# Reading a nanobody interface: design against an aconitase subunit

The target is predicted aconitase subunit 2 from Salinicoccus qingdaonensis, or possibly one domain of it: MVMNMNRMTCEKSFKGKTIVEGRAEGKAITSNMPLSFWGGFDPSEGKVIDRYHDLYDVDVKGKIMVLPEGRGSCTGSVVLLEAILSENGPNGIILKAADEIITLGGIVADEIFTEGIPVVVLDDEDFSHLINAEYINISDNDVTVHFMEGDQDD

The starting binder is a nanobody (VHH): QVQLQESGGGLVQAGGSLRLSCAASGTSVSDGVMGWYRQAPGKEREFVATILFTGYTKYADSVKGRFTISRDNAKNTVYLQMNSLKPEDTAVYYCAVLVLSLDGGPSATEYWGQGTQVTVSS

Backbone model:
Amino acid sequence: MVMNMNRMTCEKSFKGKTIVEGRAEGKAITSNMPLSFWGGFDPSEGKVIDRYHDLYDVDVKGKIMVLPEGRGSCTGSVVLLEAILSENGPNGIILKAADEIITLGGIVADEIFTEGIPVVVLDDEDFSHLINAEYINISDNDVTVHFMEGDQDD
Amino acid sequence: QVQLQESGGGLVQAGGSLRLSCAASGTSVSDGVMGWYRQAPGKEREFVATILFTGYTKYADSVKGRFTISRDNAKNTVYLQMNSLKPEDTAVYYCAVLVLSLDGGPSATEYWGQGTQVTVSS
């Protein structure tokens, strides 16, 4: 009898709409709450600082952020841009809606500074499968999600 | 309307220093993404340094440790302090501002100064 000492994980793949092309992978940090990068995120620490957000005090550096959308003004776009350029930001972002604030920050990082991160939009149904994601791989419009056995929602 | 005016260029010996200034009007240097770019003869314009309204700065690898971008919000002016200058730093230096807006959809508009010549002799 061979004992399996590895964790049990499930994998599921989705096709999204690419806002910013690229490849990234990392541990997932997920929320159903919109985030304002202006006032809700500290780009010098790479942390969510909005006390009322369910990701409060979470470090996003090197991870895949899963958010329905941003909110606020284009000031949040520059905060996201700073996070990306200072390497305190996420490796990639997955959205439920094409958000103008995150889109603008991501596109400027990619087009002006050549230091962009992938940004992908999933529809409502596909986005709902990411709630329990442990690890995510983004390859342009392809999103591969890993989660613990028994947490999958078909 | 946004206008940018560079000054402080000139001829300098290798190893010397210059300080460039960029006076802005029609926008606040604290509201946009301010930057310096340069273009040597026969080459494409290249990024040198940027300062974000949050105060974060980033530099091209070729100038890191030698150049410092800063701003004076009261004078609405951005500076580029250039130390340990090399002949390969010879170029026209341009100030630029990138203005981000969501009015009428997301947009990023670049405004440029006319440039100031920096010549570093060996």

The site is mostly helical. One stretch of the target presents V78, L81 and L85 around the acidic E82. Another runs from E100 through the hydrophobic L104, V108, I112 and F113, with E115 in the following loop. The binder's CDR2 lies along the first stretch and reaches F113 and E115, while CDR3 covers much of the second, along with S73 and C74.

All structures and contacts here are predictions, and each effect on binding is computed from them rather than measured. Residues are numbered sequentially along each chain, without an antibody numbering scheme. Each design mutates the best binder so far, called the incumbent.

## 1. T54Y

In CDR2, T54 rests against the target's E82 and hydrogen-bonds to it. With tyrosine here, predicted binding is essentially unchanged, and the starting design remains the incumbent. Y54 touches target P43 and E82, and the backbone of binder residues 53 to 55 hydrogen-bonds to E82, which may compensate for losing the threonine.

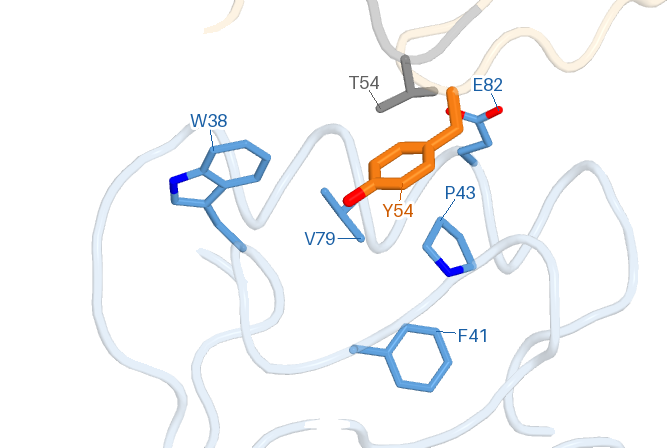
T54Y beside target P43, V79 and E82, with the old side chain in gray, the new one in orange and target residues in blue. The close-ups each come from a single predicted structure, whose polar contacts are dashed; the description keeps to bonds found in a majority of the models.

## 2. T54N

The same threonine, partner to the target's E82, becomes asparagine. Computed binding goes down sharply, and the binder has no reliable placement. Asparagine can hydrogen-bond too, so what it lacks may be the nonpolar surface that threonine and tyrosine both offer.

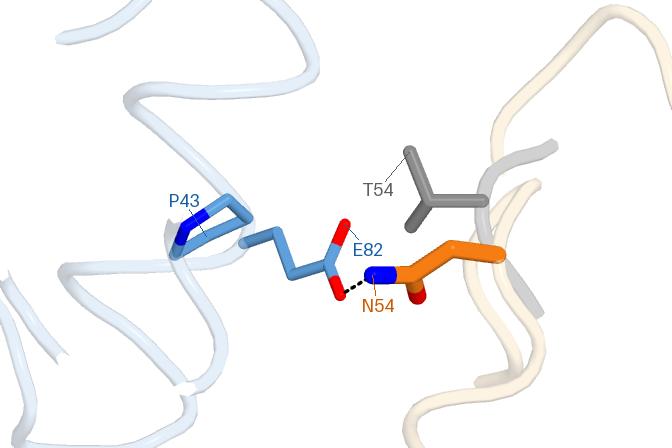
T54N with target P43 and E82.

## 3. L52K

Lysine replaces L52, a CDR2 residue lying against the target's E82. The mutation is predicted to be very harmful, and no trustworthy complex emerges. A positive charge near glutamate looks attractive, but the target's V78, L81 and L85 probably make this too greasy a place to bury one.

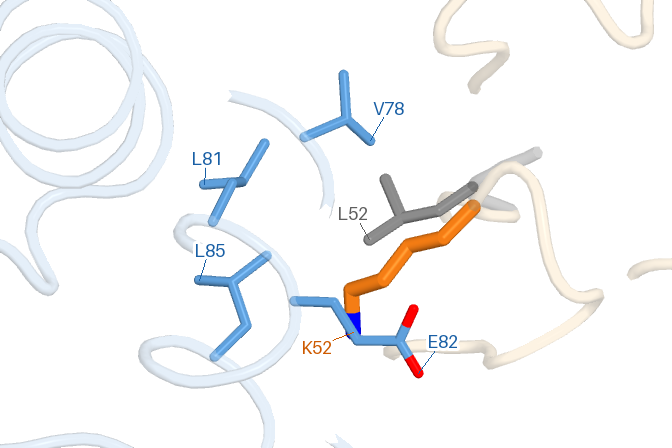
L52K overlaid on the incumbent's pose, among target V78, L81, E82 and L85.

## 4. L100V

In CDR3, L100 contacts the target's L104. Shortening it to valine greatly reduces predicted binding and leaves the binder's position uncertain. Valine is still hydrophobic, but it branches nearer the backbone and may fail to reach its partner.

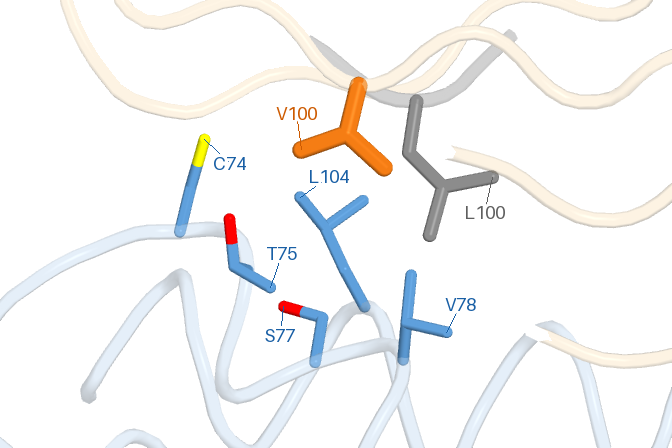
L100V near target C74, V78 and L104.

## 5. L100W

Tryptophan now replaces the same leucine opposite the target's L104. Computed binding drops steeply. W100 touches target C74, S77, V78, L104 and V108, while the binder's L102 loses the target's E100. The large ring may displace the loop, a reminder that wider contact need not mean a better fit.

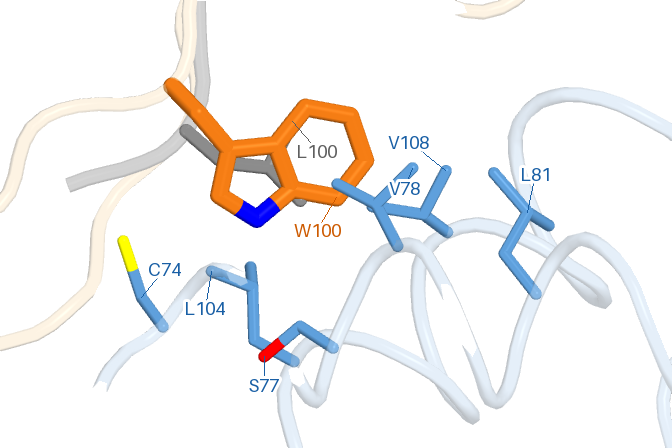
L100W among target C74, S77, V78, L104 and V108.

## 6. L52I, F53D and S107W

Before mutation, the binder's L52 meets target E82, F53 lies against target W38, T75 and V78, and S107 in CDR3 only grazes target L104. Together, the changes are predicted to be strongly harmful. There is no dependable structure to inspect. An aspartate near E82 could be repelled, but no single mutation can be blamed.

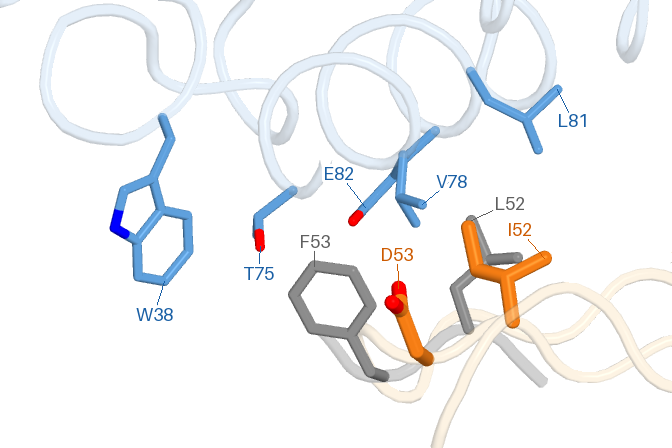
L52I and F53D with target W38, T75, V78, L81 and E82.

## 7. V33I, Y56R and S107G

V33 in CDR1 brushes target V78, L81 and F113, as S107 does target L104. Y56 in CDR2 covers target E82, L85 and S86 and hydrogen-bonds to the L85 backbone. Predicted binding is much reduced when all three change, with no convincing arrangement of the complex. Losing the ring or loosening CDR3 with glycine might matter, though the effects cannot be separated.

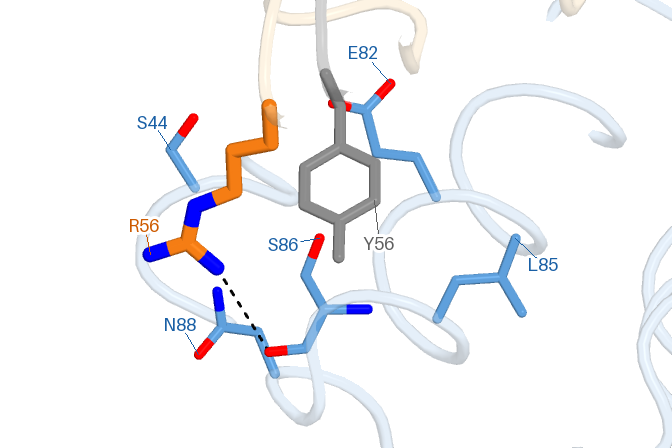
Y56R beside target E82, L85 and S86.

## 8. T50S

T50 in CDR2 leans on the target's F113, and serine removes its methyl group. This is predicted to be harmless, though it does not displace the incumbent. S50 makes no consistent target contact, and the binder's Y56 lets go of L85. Other CDR2 contacts may offset this: L52 reaches target L85, while F53 meets target V79 and bonds to E82 through its own backbone.

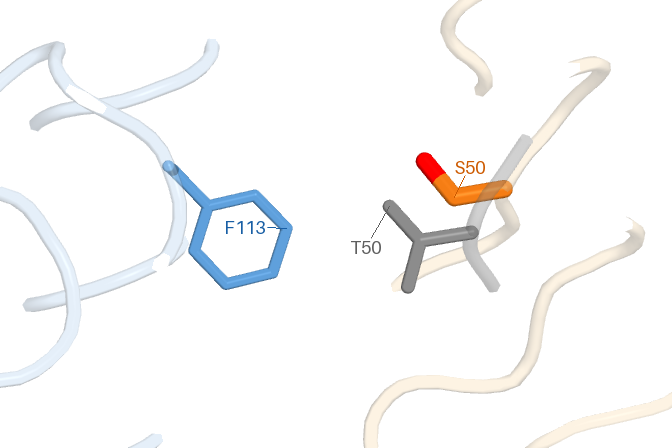
T50S opposite target F113.

## 9. L102M

Methionine replaces L102 of CDR3, which touches the target's S73, C74 and E100. Computed binding holds about level, so the starting design stays. M102 keeps C74 and E100 and trades S73 for I101 and L104, suggesting that this patch accepts more than one hydrophobic shape.

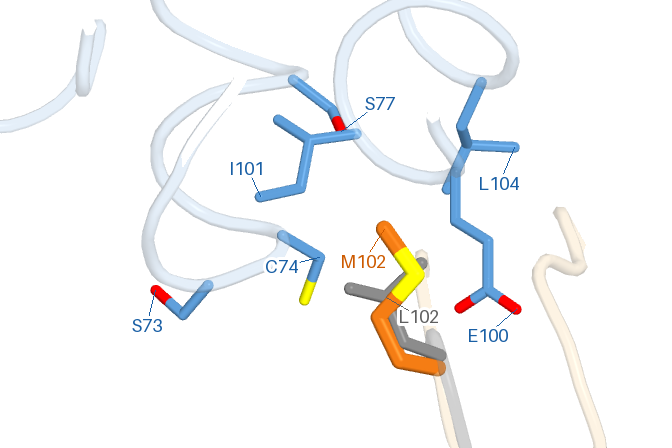
L102M with target S73, C74, E100, I101 and L104.

## 10. L98Y

L98 in CDR3 sits against the target's V108 and I112. With tyrosine in its place, predicted binding is improved, and this design becomes the incumbent.

Y98 itself keeps only I112, but the binder's V33 now settles against target F113, and its L52 against target L81. The benefit may come from the larger ring seating the whole binder better on the hydrophobic surface.

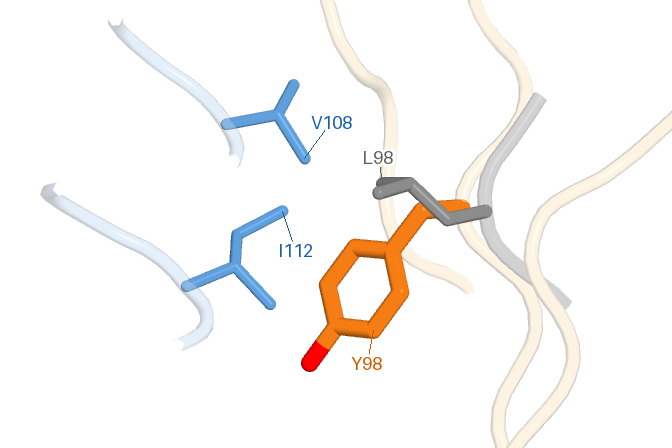
L98Y beside target V108 and I112.

## 11. F53S

Serine replaces the CDR2 ring that contacts the target's W38, T75 and V78. Computed binding goes up, and the incumbent now carries F53S with L98Y.

S53 only skims V78, and the binder's K58 loses a contact with target L85. However, its T54 gains target V78 and V79, and its P106 gains target T103. The phenylalanine may have been holding neighboring residues away from the helix.

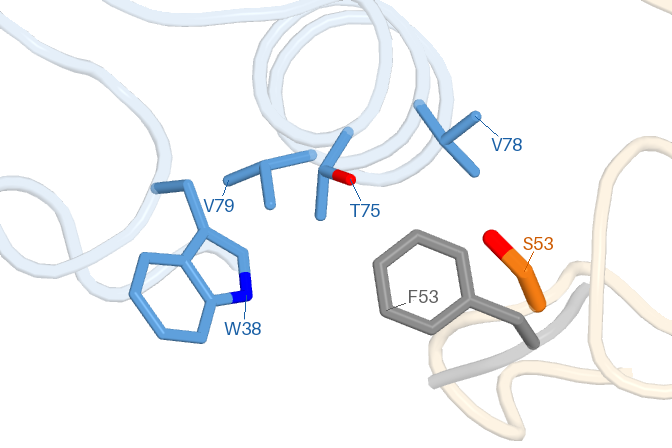
F53S with target W38, T75, V78 and V79.

## 12. T50R

The threonine next to the target's F113 becomes arginine. Predicted binding is greatly reduced. R50 retains F113 and forms a salt bridge with target E115, but CDR2 contacts shift: despite gains at target E82 and L85, L52 loses target V78 and L81, and T54 loses V78. The salt bridge probably cannot repay the hydrophobic packing that the long side chain disturbs.

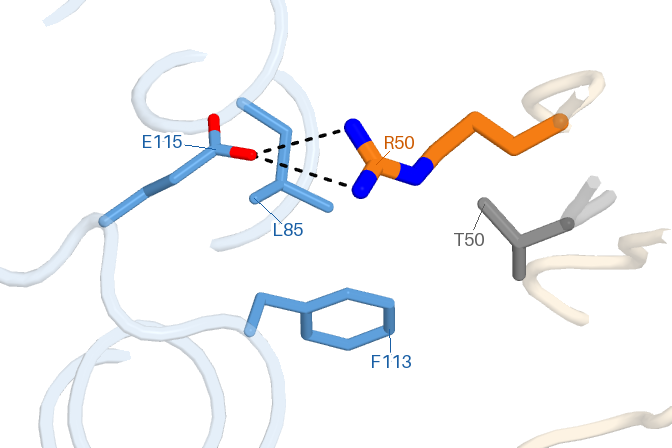
T50R near target L85, F113 and E115.

## 13. Y56Q

Y56 lies across the target's E82, L85 and S86 and hydrogen-bonds to the L85 backbone. Glutamine here is predicted to be severely harmful, and the binder cannot be placed with confidence. Since glutamine can still donate a hydrogen bond, the broad ring is likely the more important loss.

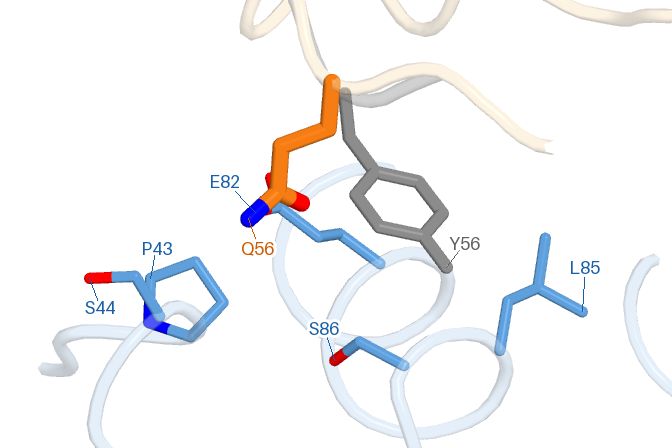
Y56Q superimposed on the incumbent's pose, with target E82, L85 and S86.

## 14. Y98S

The incumbent's Y98, resting on the target's I112, is cut back to serine. Computed binding falls a long way. S98 hardly reaches I112, and the binder's T54 loses target V79, although its K58 regains target L85. Comparing serine with leucine and tyrosine suggests that this position needs enough bulk to span the gap.

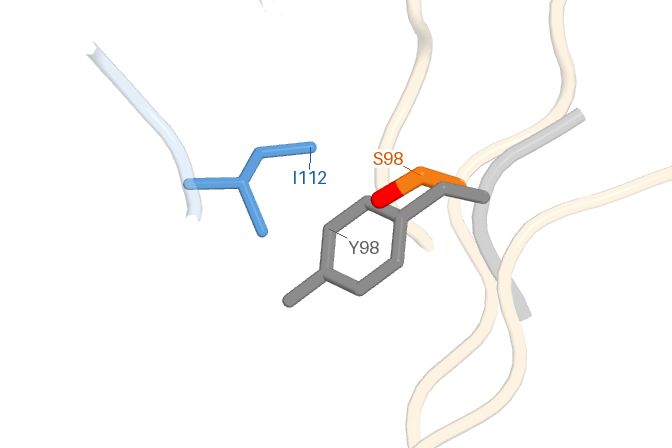
Y98S opposite target I112.

## 15. L102I

In the incumbent, L102 contacts the target's S73, C74, E100 and L104. Switching to its isomer leaves predicted binding about the same, and the incumbent stands. I102 keeps only E100, so the other contacts seem to contribute little individually.

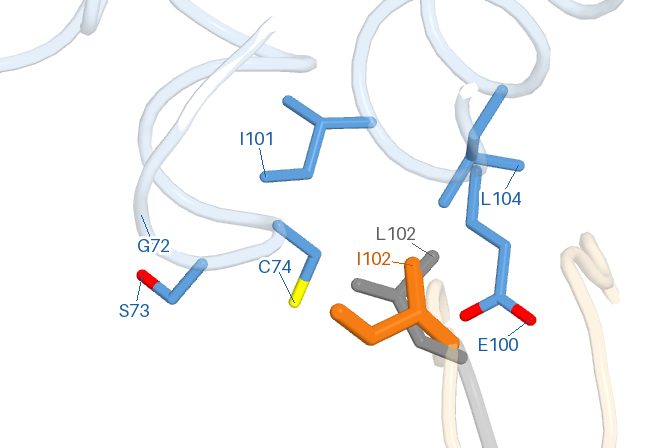
L102I among target S73, C74, E100, I101 and L104.

## 16. T54H, K58F and P106D

On the binder, T54 touches target V78 and V79 and hydrogen-bonds to E82, K58 forms a salt bridge with target E115, and P106 rests on target E100, T103 and L104. Replacing all three sends computed binding far down, with no credible docked structure. Removing the salt bridge, crowding position 54 and putting an acid near E100 are all plausible causes, but none is tested alone.

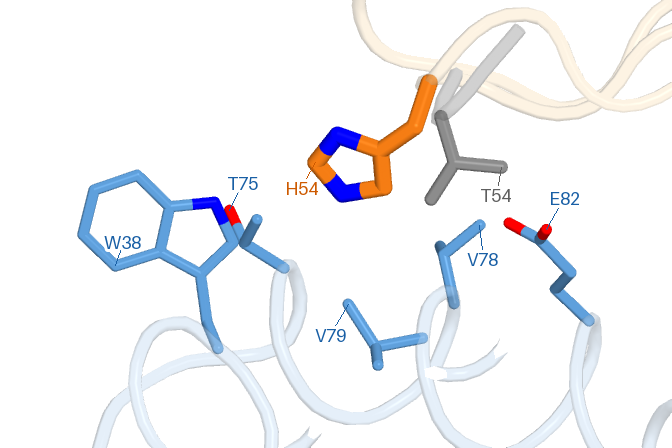
T54H laid over the incumbent's pose, near target V78, V79 and E82.

## 17. Y56F

Phenylalanine removes just the hydroxyl from Y56, which contacts target E82, L85 and S86 and bonds to the L85 backbone. The mutation is predicted to be harmless, and the incumbent keeps its tyrosine. F56 covers the same residues without the hydrogen bond. Read alongside Y56Q, this points to the ring as the useful part.

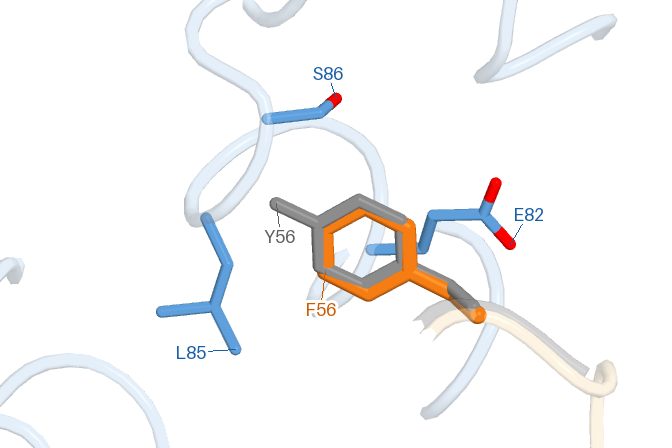
Y56F against target E82, L85 and S86.

## 18. G32N, L102I and P106A

G32 in CDR1 has no persistent target contact. In CDR3, L102 meets target S73, C74, E100 and L104, and P106 meets target E100, T103 and L104. Predicted binding is improved by the combination, and all three mutations enter the incumbent.

N32 likewise makes no lasting contact. I102 keeps the leucine's partners and adds target I101. A106 retains T103 and L104 and forms a backbone hydrogen bond to E100, plausibly because alanine has the amide hydrogen that proline lacks. L102I alone is neutral, so the gain probably involves one or both of the other mutations, but their shares are unknown.

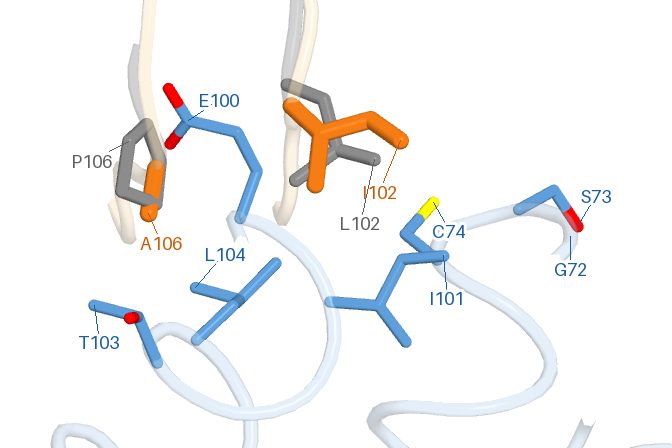
L102I and P106A with target S73, C74, E100, I101, T103 and L104.

## The resulting binder

The best design overall carries G32N, F53S, L98Y, L102I and P106A, and its predicted binding is greatly improved over the start, with a confidently modelled interface.

Its sequence is: QVQLQESGGGLVQAGGSLRLSCAASGTSVSDNVMGWYRQAPGKEREFVATILSTGYTKYADSVKGRFTISRDNAKNTVYLQMNSLKPEDTAVYYCAVYVLSIDGGASATEYWGQGTQVTVSS

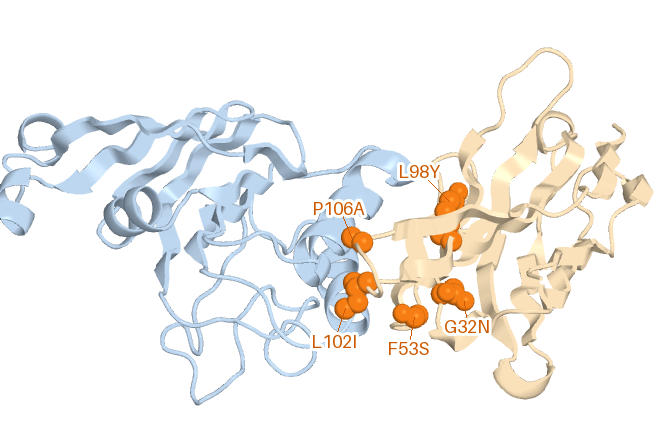
The whole final complex, with the target in pale blue, the binder in pale orange and side chains that differ from the start as orange spheres.

## What this target wants from a binder

Along the target helix from V78 to S86, the predictions favor nonpolar packing around a hydrogen bond to E82. The binder supplies this with leucine at 52, threonine at 54 (tyrosine is tolerated in the starting design) and an aromatic ring at 56, whose hydroxyl is optional. At 53, small serine is preferred to phenylalanine.

The target's F113 is met by the binder's V33, framework F47 and T50, where a small residue appears to suit best. Nearby, the binder's K58 pairs with target E115.

In CDR3, the predictions favor a bulky tyrosine at 98 against target I112 and leucine at 100 against target L104. Position 102 accepts leucine, isoleucine or methionine. Alanine at 106 offers its backbone to target E100, though it is supported only as part of a combination.

The changes to avoid, by these predictions, are long, positively charged side chains at 50 or 52, asparagine at 54, smaller polar replacements for the rings at 56 and 98, and either shrinking or enlarging L100. An added contact or salt bridge should always be weighed against the packing it may cost elsewhere.